The target is Fork head transcription factor 1 from Spirotrichea, possibly a single domain of it.

Target sequence: MVDKKNSTLDRGEEAYAKLVSENFRVFYMTELEVEIGREKKDNDPKYFCLAETGTLSKQHAKIFWDKDQNDFFIKNLSKNKIHVDFQELTNEKPPMRLKNMCPILMAKIKLYFLLPQDK

Starting nanobody (VHH), numbered sequentially along the chain: EVQLVESGGGLVQAGGSLRLSCAASGSISGVDRIGWYRQAPGKQRVVVASIIIGIGTNYSNSVKGRFTISRDNAKNTVYLQMNSLKPEDTAVYYCWLVQDFLTQYWGQGTQVTVSS

Co-folded model of the target and the binder:
Amino acid sequence: MVDKKNSTLDRGEEAYAKLVSENFRVFYMTELEVEIGREKKDNDPKYFCLAETGTLSKQHAKIFWDKDQNDFFIKNLSKNKIHVDFQELTNEKPPMRLKNMCPILMAKIKLYFLLPQDK
Amino acid sequence: EVQLVESGGGLVQAGGSLRLSCAASGSISGVDRIGWYRQAPGKQRVVVASIIIGIGTNYSNSVKGRFTISRDNAKNTVYLQMNSLKPEDTAVYYCWLVQDFLTQYWGQGTQVTVSS
Repeated sequence: MVDKKNSTLDRGEEAYAKLVSENFRVFYMTELEVEIGREKKDNDPKYFCLAETGTLSKQHAKIFWDKDQNDFFIKNLSKNKIHVDFQELTNEKPPMRLKNMCPILMAKIKLYFLLPQDK
Repeated sequence: EVQLVESGGGLVQAGGSLRLSCAASGSISGVDRIGWYRQAPGKQRVVVASIIIGIGTNYSNSVKGRFTISRDNAKNTVYLQMNSLKPEDTAVYYCWLVQDFLTQYWGQGTQVTVSS
């Protein structure tokens, strides 16, 4: 089980990870799974509204903790391909492992997946 | 298309310093990450340092505290200041750039040789 850590001094809250978009939006993952999409949802810790654009699905991708592999993974839930660590990920492929500072491209929107730093 | 030109390599004695430069030209919009890899003889190419635009810098453990990566915003140039050089730092150093999270560009490489 991944331990929560204070992700930065930015918020003072503990999170398992954070997502940083190119528009300086930051989503702190306080749950072990999060869906990403276009739906505006107030204060839902399991949903990140990346952008309110039609090029995103309501359920575009899911980031989740895999207990057996002891790491975070990302699954494409949309009919459009995404890119993870420079590799194409379609909804027909198995989830891909996420490493710290992993680049993610979906609907032309750039994201980084960031794990908490120990030091 | 992006072109990367490295300079600043050479022969230096252990304990010495070198500064590598990488000038980027061409269609350079959408640069996400820029940095340096190195390849020692008979070994695979490995990351040395990078700047992730909007996030920060990263260093491999073997160079942390000795090497400093920086970027001149006006010149489209990235630098690697290499201090306290060791024979183990001997390698071909490659400039590396990522565009639009998809396309990777590599320079031709510059040789760094550190003698004991």

All structures and binding effects described here are predicted by computation rather than measured.

The first variant combines R33I in CDR1, I52Y in CDR2 and F101I in CDR3, and is predicted to boost binding greatly. The binder's R33 has no stable contact, whereas I33 grazes target F86, P103 and Y112. Y52 keeps the contacts of I52 with target M101 and Y112. I101 still rests against target P103, L105, K110 and Y112, but gives up I104 and L111. Isoleucine may suit this largely nonpolar surface better than a charged arginine, although no mutation can be credited separately. All three are carried forward.

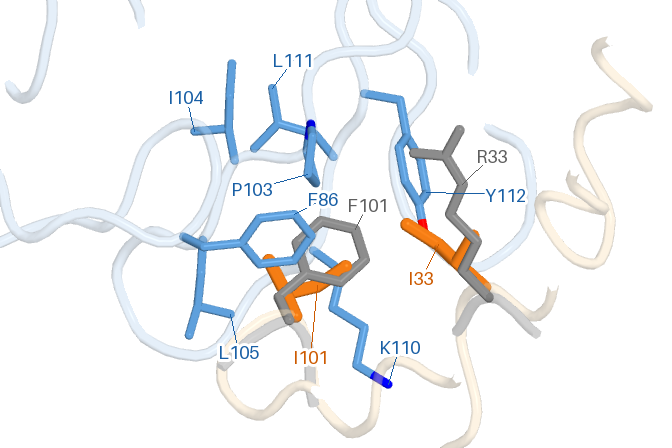
Binder mutations F101I and R33I near target F86, P103, L105 and Y112, with old side chains gray, new ones orange and target residues blue. Only one of the repeated predictions is pictured each time, with dashes for its possible hydrogen bonds; the text goes by what most predictions agree on, which may be fewer bonds.

G54D, in CDR2, is predicted to be severely damaging. The binder's glycine only brushes target F24, and with aspartate the complex cannot be modelled reliably. Repulsion from nearby target E22 is a plausible cause. Glycine is retained.

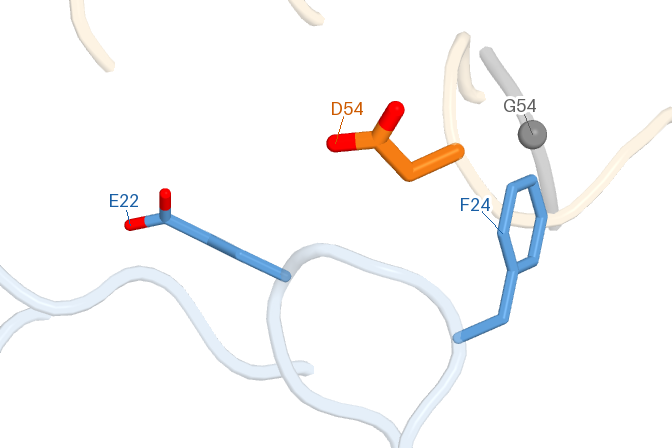
Binder mutation G54D with target E22 and F24.

With I33T, the nanobody underperforms the best design so far by a wide margin in silico. The light contacts of I33 with target F86, P103 and Y112 give way to an uncertain binding mode. Threonine is smaller and more polar, which may suit these neighbors poorly, and I33 stays.

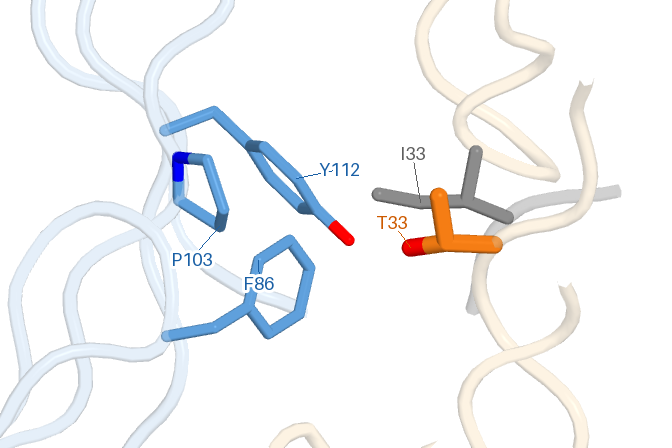
Binder mutation I33T with target F86, P103 and Y112.

Together, I33F, Y52R and I101V are predicted to diminish binding sharply, and none is kept. They enlarge binder position 33, put a charge where Y52 meets target M101 and Y112, and shorten the side chain lying against target P103 and L105. No dependable complex emerges, and the effects cannot be separated.

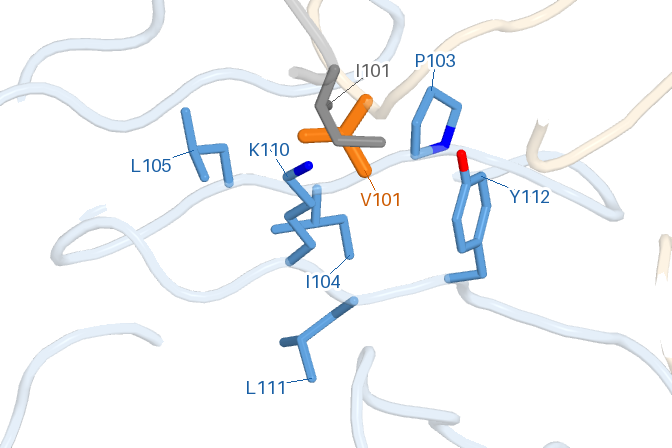
Binder mutation I101V with target P103, L105, K110 and Y112.

The combination of Y52L, I55V and I101V underperforms in silico. Binder position 52 trades target M101 for L114, position 55 keeps only target V20, and position 101 gains target I104 but loses Y112. Binder D32 now touches and hydrogen-bonds to target Y112, and binder I33 reaches target M101, without making up the difference. The smaller side chains may cover the area around target Y112 less well. The variant is set aside.

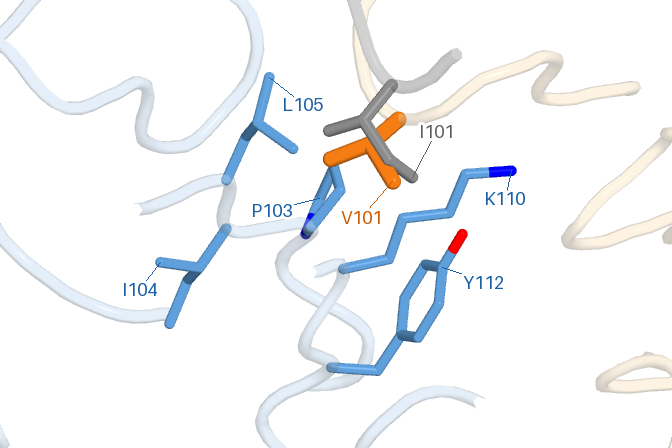
Binder mutation I101V with target P103, I104, L105, K110 and Y112.

I33V is predicted to be highly damaging, leaving the nanobody without a well-defined placement. Valine is nonpolar like isoleucine, so polarity alone cannot account for the threonine result. Both replacements may be too short to reach target F86, P103 and Y112, although such light contacts hardly explain so large an effect. I33 remains.

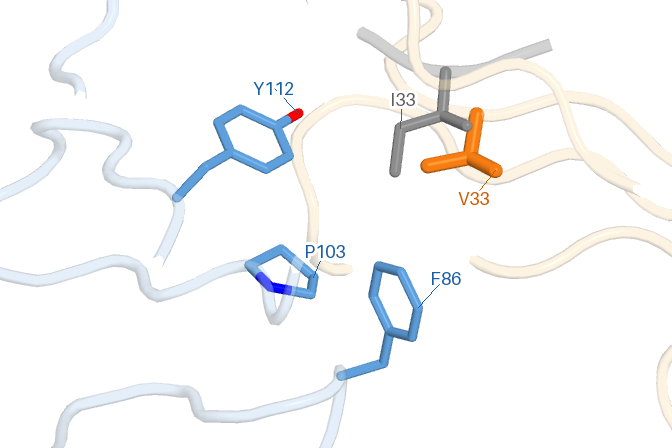
Binder mutation I33V with target F86, P103 and Y112.

A steep drop in predicted binding follows D100T in CDR3. The binder's aspartate forms a salt bridge with target K110, which neutral threonine cannot reproduce, and the variant's binding mode is unresolved. Negative charge near this lysine appears useful, so D100 is kept.

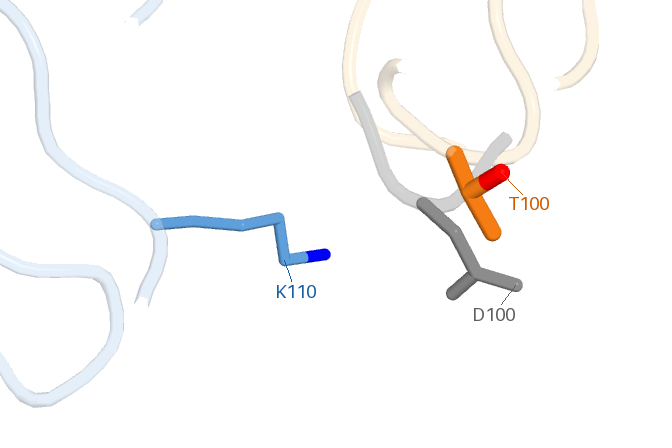
Binder mutation D100T with target K110.

L102I, also in CDR3, is predicted to be advantageous and joins the best design so far. Both side chains lie against target H83 and L105. Isoleucine branches closer to the backbone and may fit these strand residues better, but the unchanged contacts do not explain the gain.

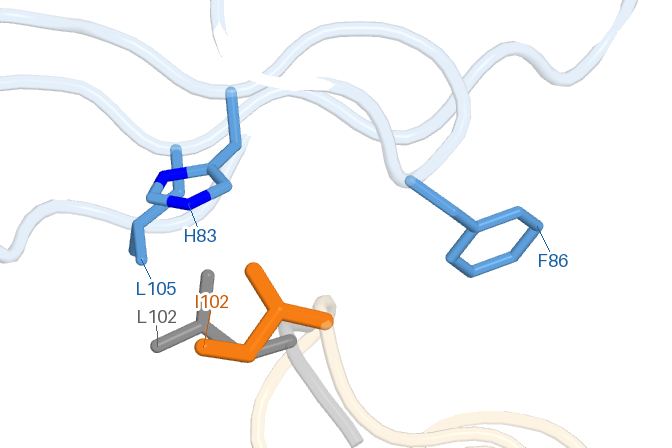
Binder mutation L102I with target H83, F86 and L105.

At the same position, I102D is predicted to diminish binding drastically. The contacts with target H83 and L105 are replaced by an unreliable model of the complex. A carboxylate is probably costly to bury where leucine and isoleucine provide a nonpolar surface. I102 is retained.

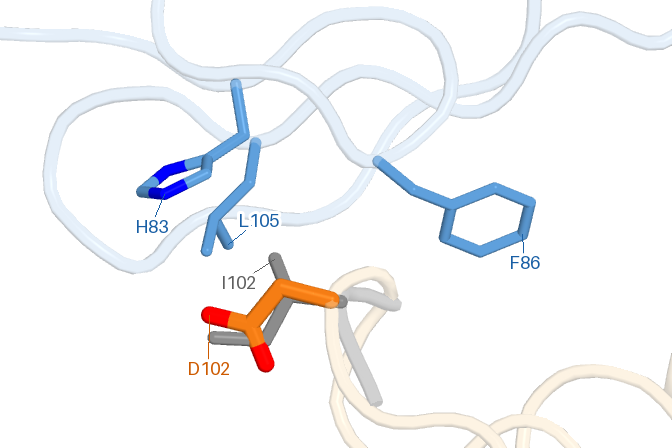
Binder mutation I102D with target H83, F86 and L105.

The Y52F variant markedly underperforms in silico. In the best design so far, binder Y52 rests against target M101 and Y112 and also hydrogen-bonds to the M101 backbone. Phenylalanine preserves the nonpolar contacts but loses that bond. Because the two residues differ only by a hydroxyl, this group is likely to be important, and tyrosine stays.

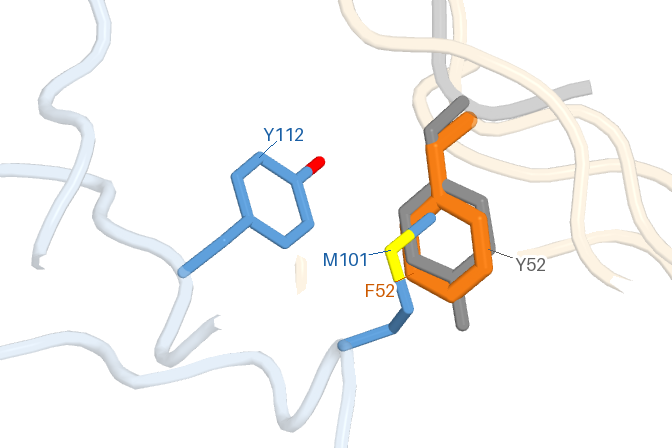
Binder mutation Y52F with target M101 and Y112.

G54I is predicted to boost binding and is carried forward. The binder's glycine makes no lasting contact in the best design so far, whereas isoleucine lies against target E22 and Y112. Neighboring binder I55 also gains contact with target M101. A nonpolar side chain seems to fill unused space here without bringing the charge of aspartate close to target E22.

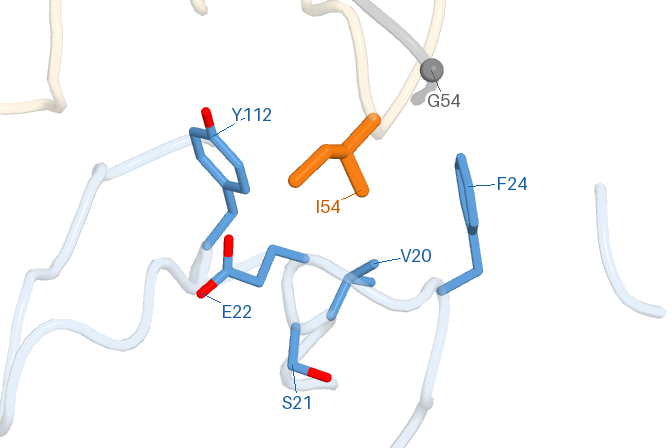
Binder mutation G54I with target V20, E22, F24 and Y112.

For V98E, in CDR3, the predicted effect is damaging. The binder's valine sits against target F86. Glutamate instead forms a salt bridge with target K18 and touches and hydrogen-bonds to target Y28, with the nanobody bound in a different arrangement. These polar contacts apparently do not compensate for leaving the original one, and V98 is kept.

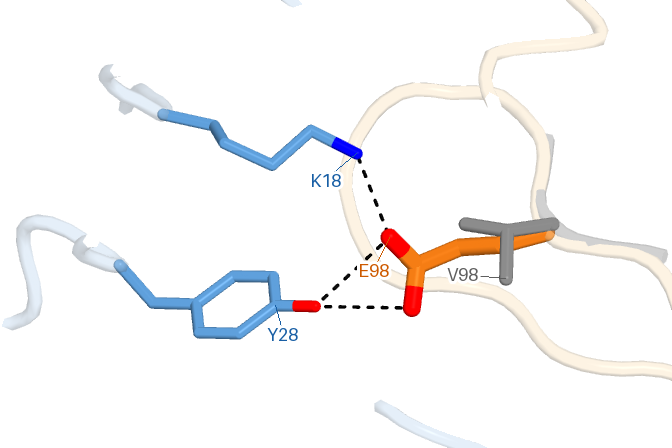
Binder mutation V98E with target K18 and Y28, with the old binder superimposed on the new pose.

Q104S underperforms the best design so far in silico. The binder's glutamine reaches target F86, while the shorter serine has no persistent partner. Elsewhere, binder I33 gains contact with target F86 and binder D100 regains its salt bridge with target K110, but binder I101 loses target I104. The length of glutamine probably helps it cover the F86 ring, and it stays.

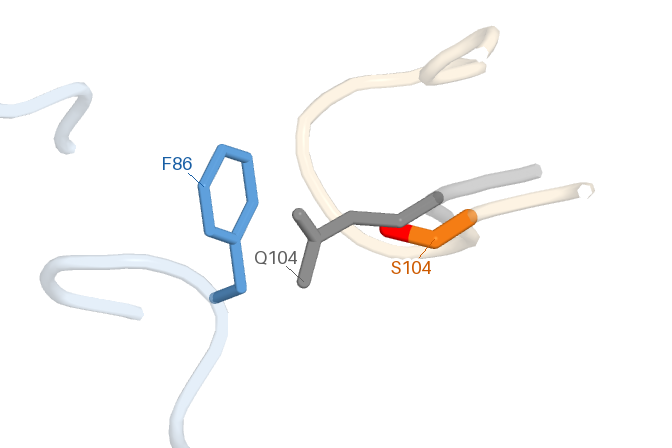
Binder mutation Q104S with target F86.

D32Y, I54T and V98Y in combination are predicted to be very damaging, and all are dropped. They remove the salt bridge between binder D32 and target K110, place a smaller, polar residue by target E22 and Y112, and add bulk next to target F86. Any of these could contribute, as the complex is too uncertain to interpret.

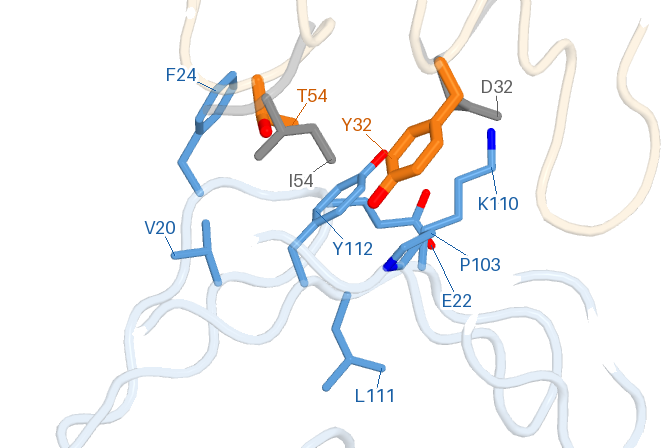
Binder mutations I54T and D32Y with target E22, K110 and Y112, with the variant superimposed on the earlier design's pose.

I55L, in CDR2, is predicted to be tolerated, with essentially no change in binding. Leucine keeps the contacts with target M101, Y112 and L114 and adds V20, while binder I101 loses target I104. This nonpolar patch seems to accept either shape. With no clear gain, I55 remains.

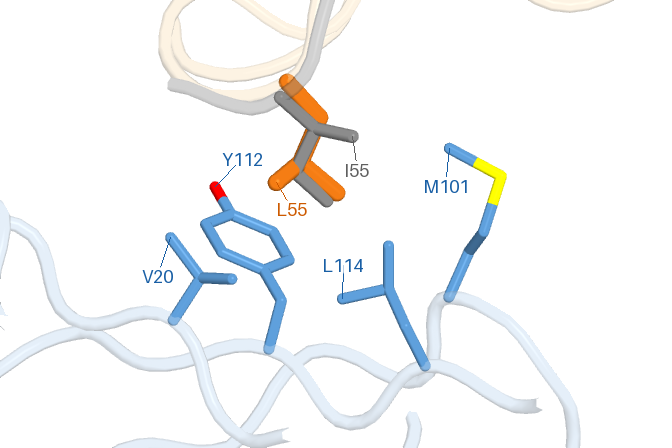
Binder mutation I55L with target V20, M101, Y112 and L114.

I101L performs about as well in silico as the best design so far. Leucine holds on to target P103, K110 and Y112 but loses I104 and L105, and binder I33 gains contact with target F86. The shared contacts may be the ones that matter most, or the changes may offset each other. I101 is kept.

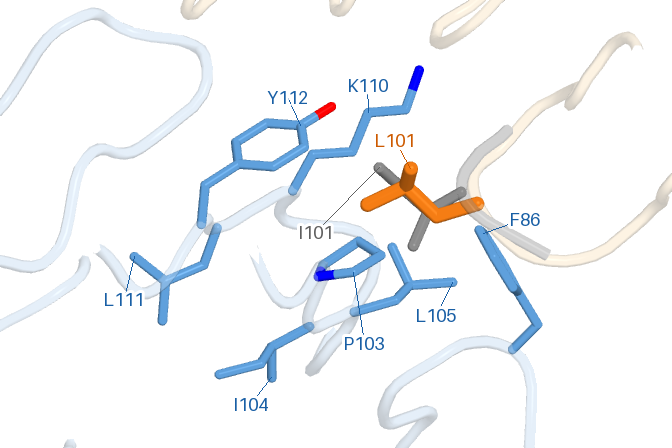
Binder mutation I101L with target F86, P103, L105, K110 and Y112.

The best design overall carries R33I, I52Y, G54I, F101I and L102I. It far outperforms the starting nanobody in silico, and its interface is modelled with confidence.

Final sequence: EVQLVESGGGLVQAGGSLRLSCAASGSISGVDIIGWYRQAPGKQRVVVASIYIIIGTNYSNSVKGRFTISRDNAKNTVYLQMNSLKPEDTAVYYCWLVQDIITQYWGQGTQVTVSS

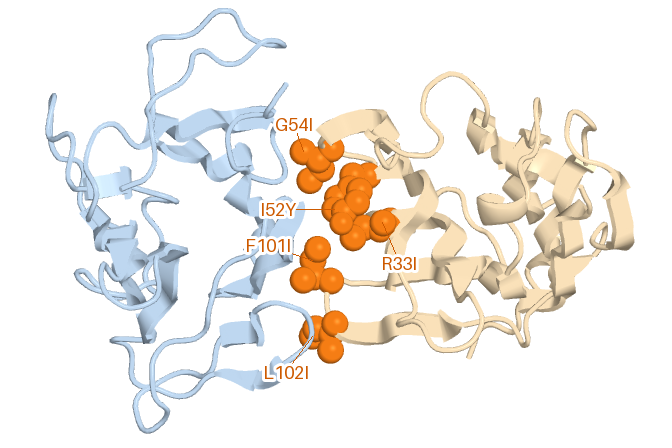
The final complex, with the target pale blue, the binder pale orange and side chains that differ from the start as orange spheres.

For this target, the predictions favor a binder that covers the largely nonpolar strand surface around target M101, P103, L105 and Y112. In the binder's CDR2, they favor tyrosine at 52 for its hydrogen bond to the target M101 backbone, isoleucine at 54, and isoleucine or leucine at 55, with N58 also touching target M101. In CDR3, they favor isoleucine or leucine at 101, and isoleucine over leucine at 102, against target H83 and L105. Binder W96, V98 and Q104 surround F86 in a target loop, although W96 is untested, as is N58.

The models also support isoleucine at binder position 33, despite its slight contacts, and acidic residues near target K110. Binder D32 makes the salt bridge in the final model but is never mutated alone, while replacing binder D100 is costly even though its bridge appears in only some models. The predictions argue against acidic side chains at binder positions 54, 98 and 102, shorter ones at 33 and 104, and loss of the hydroxyl at 52.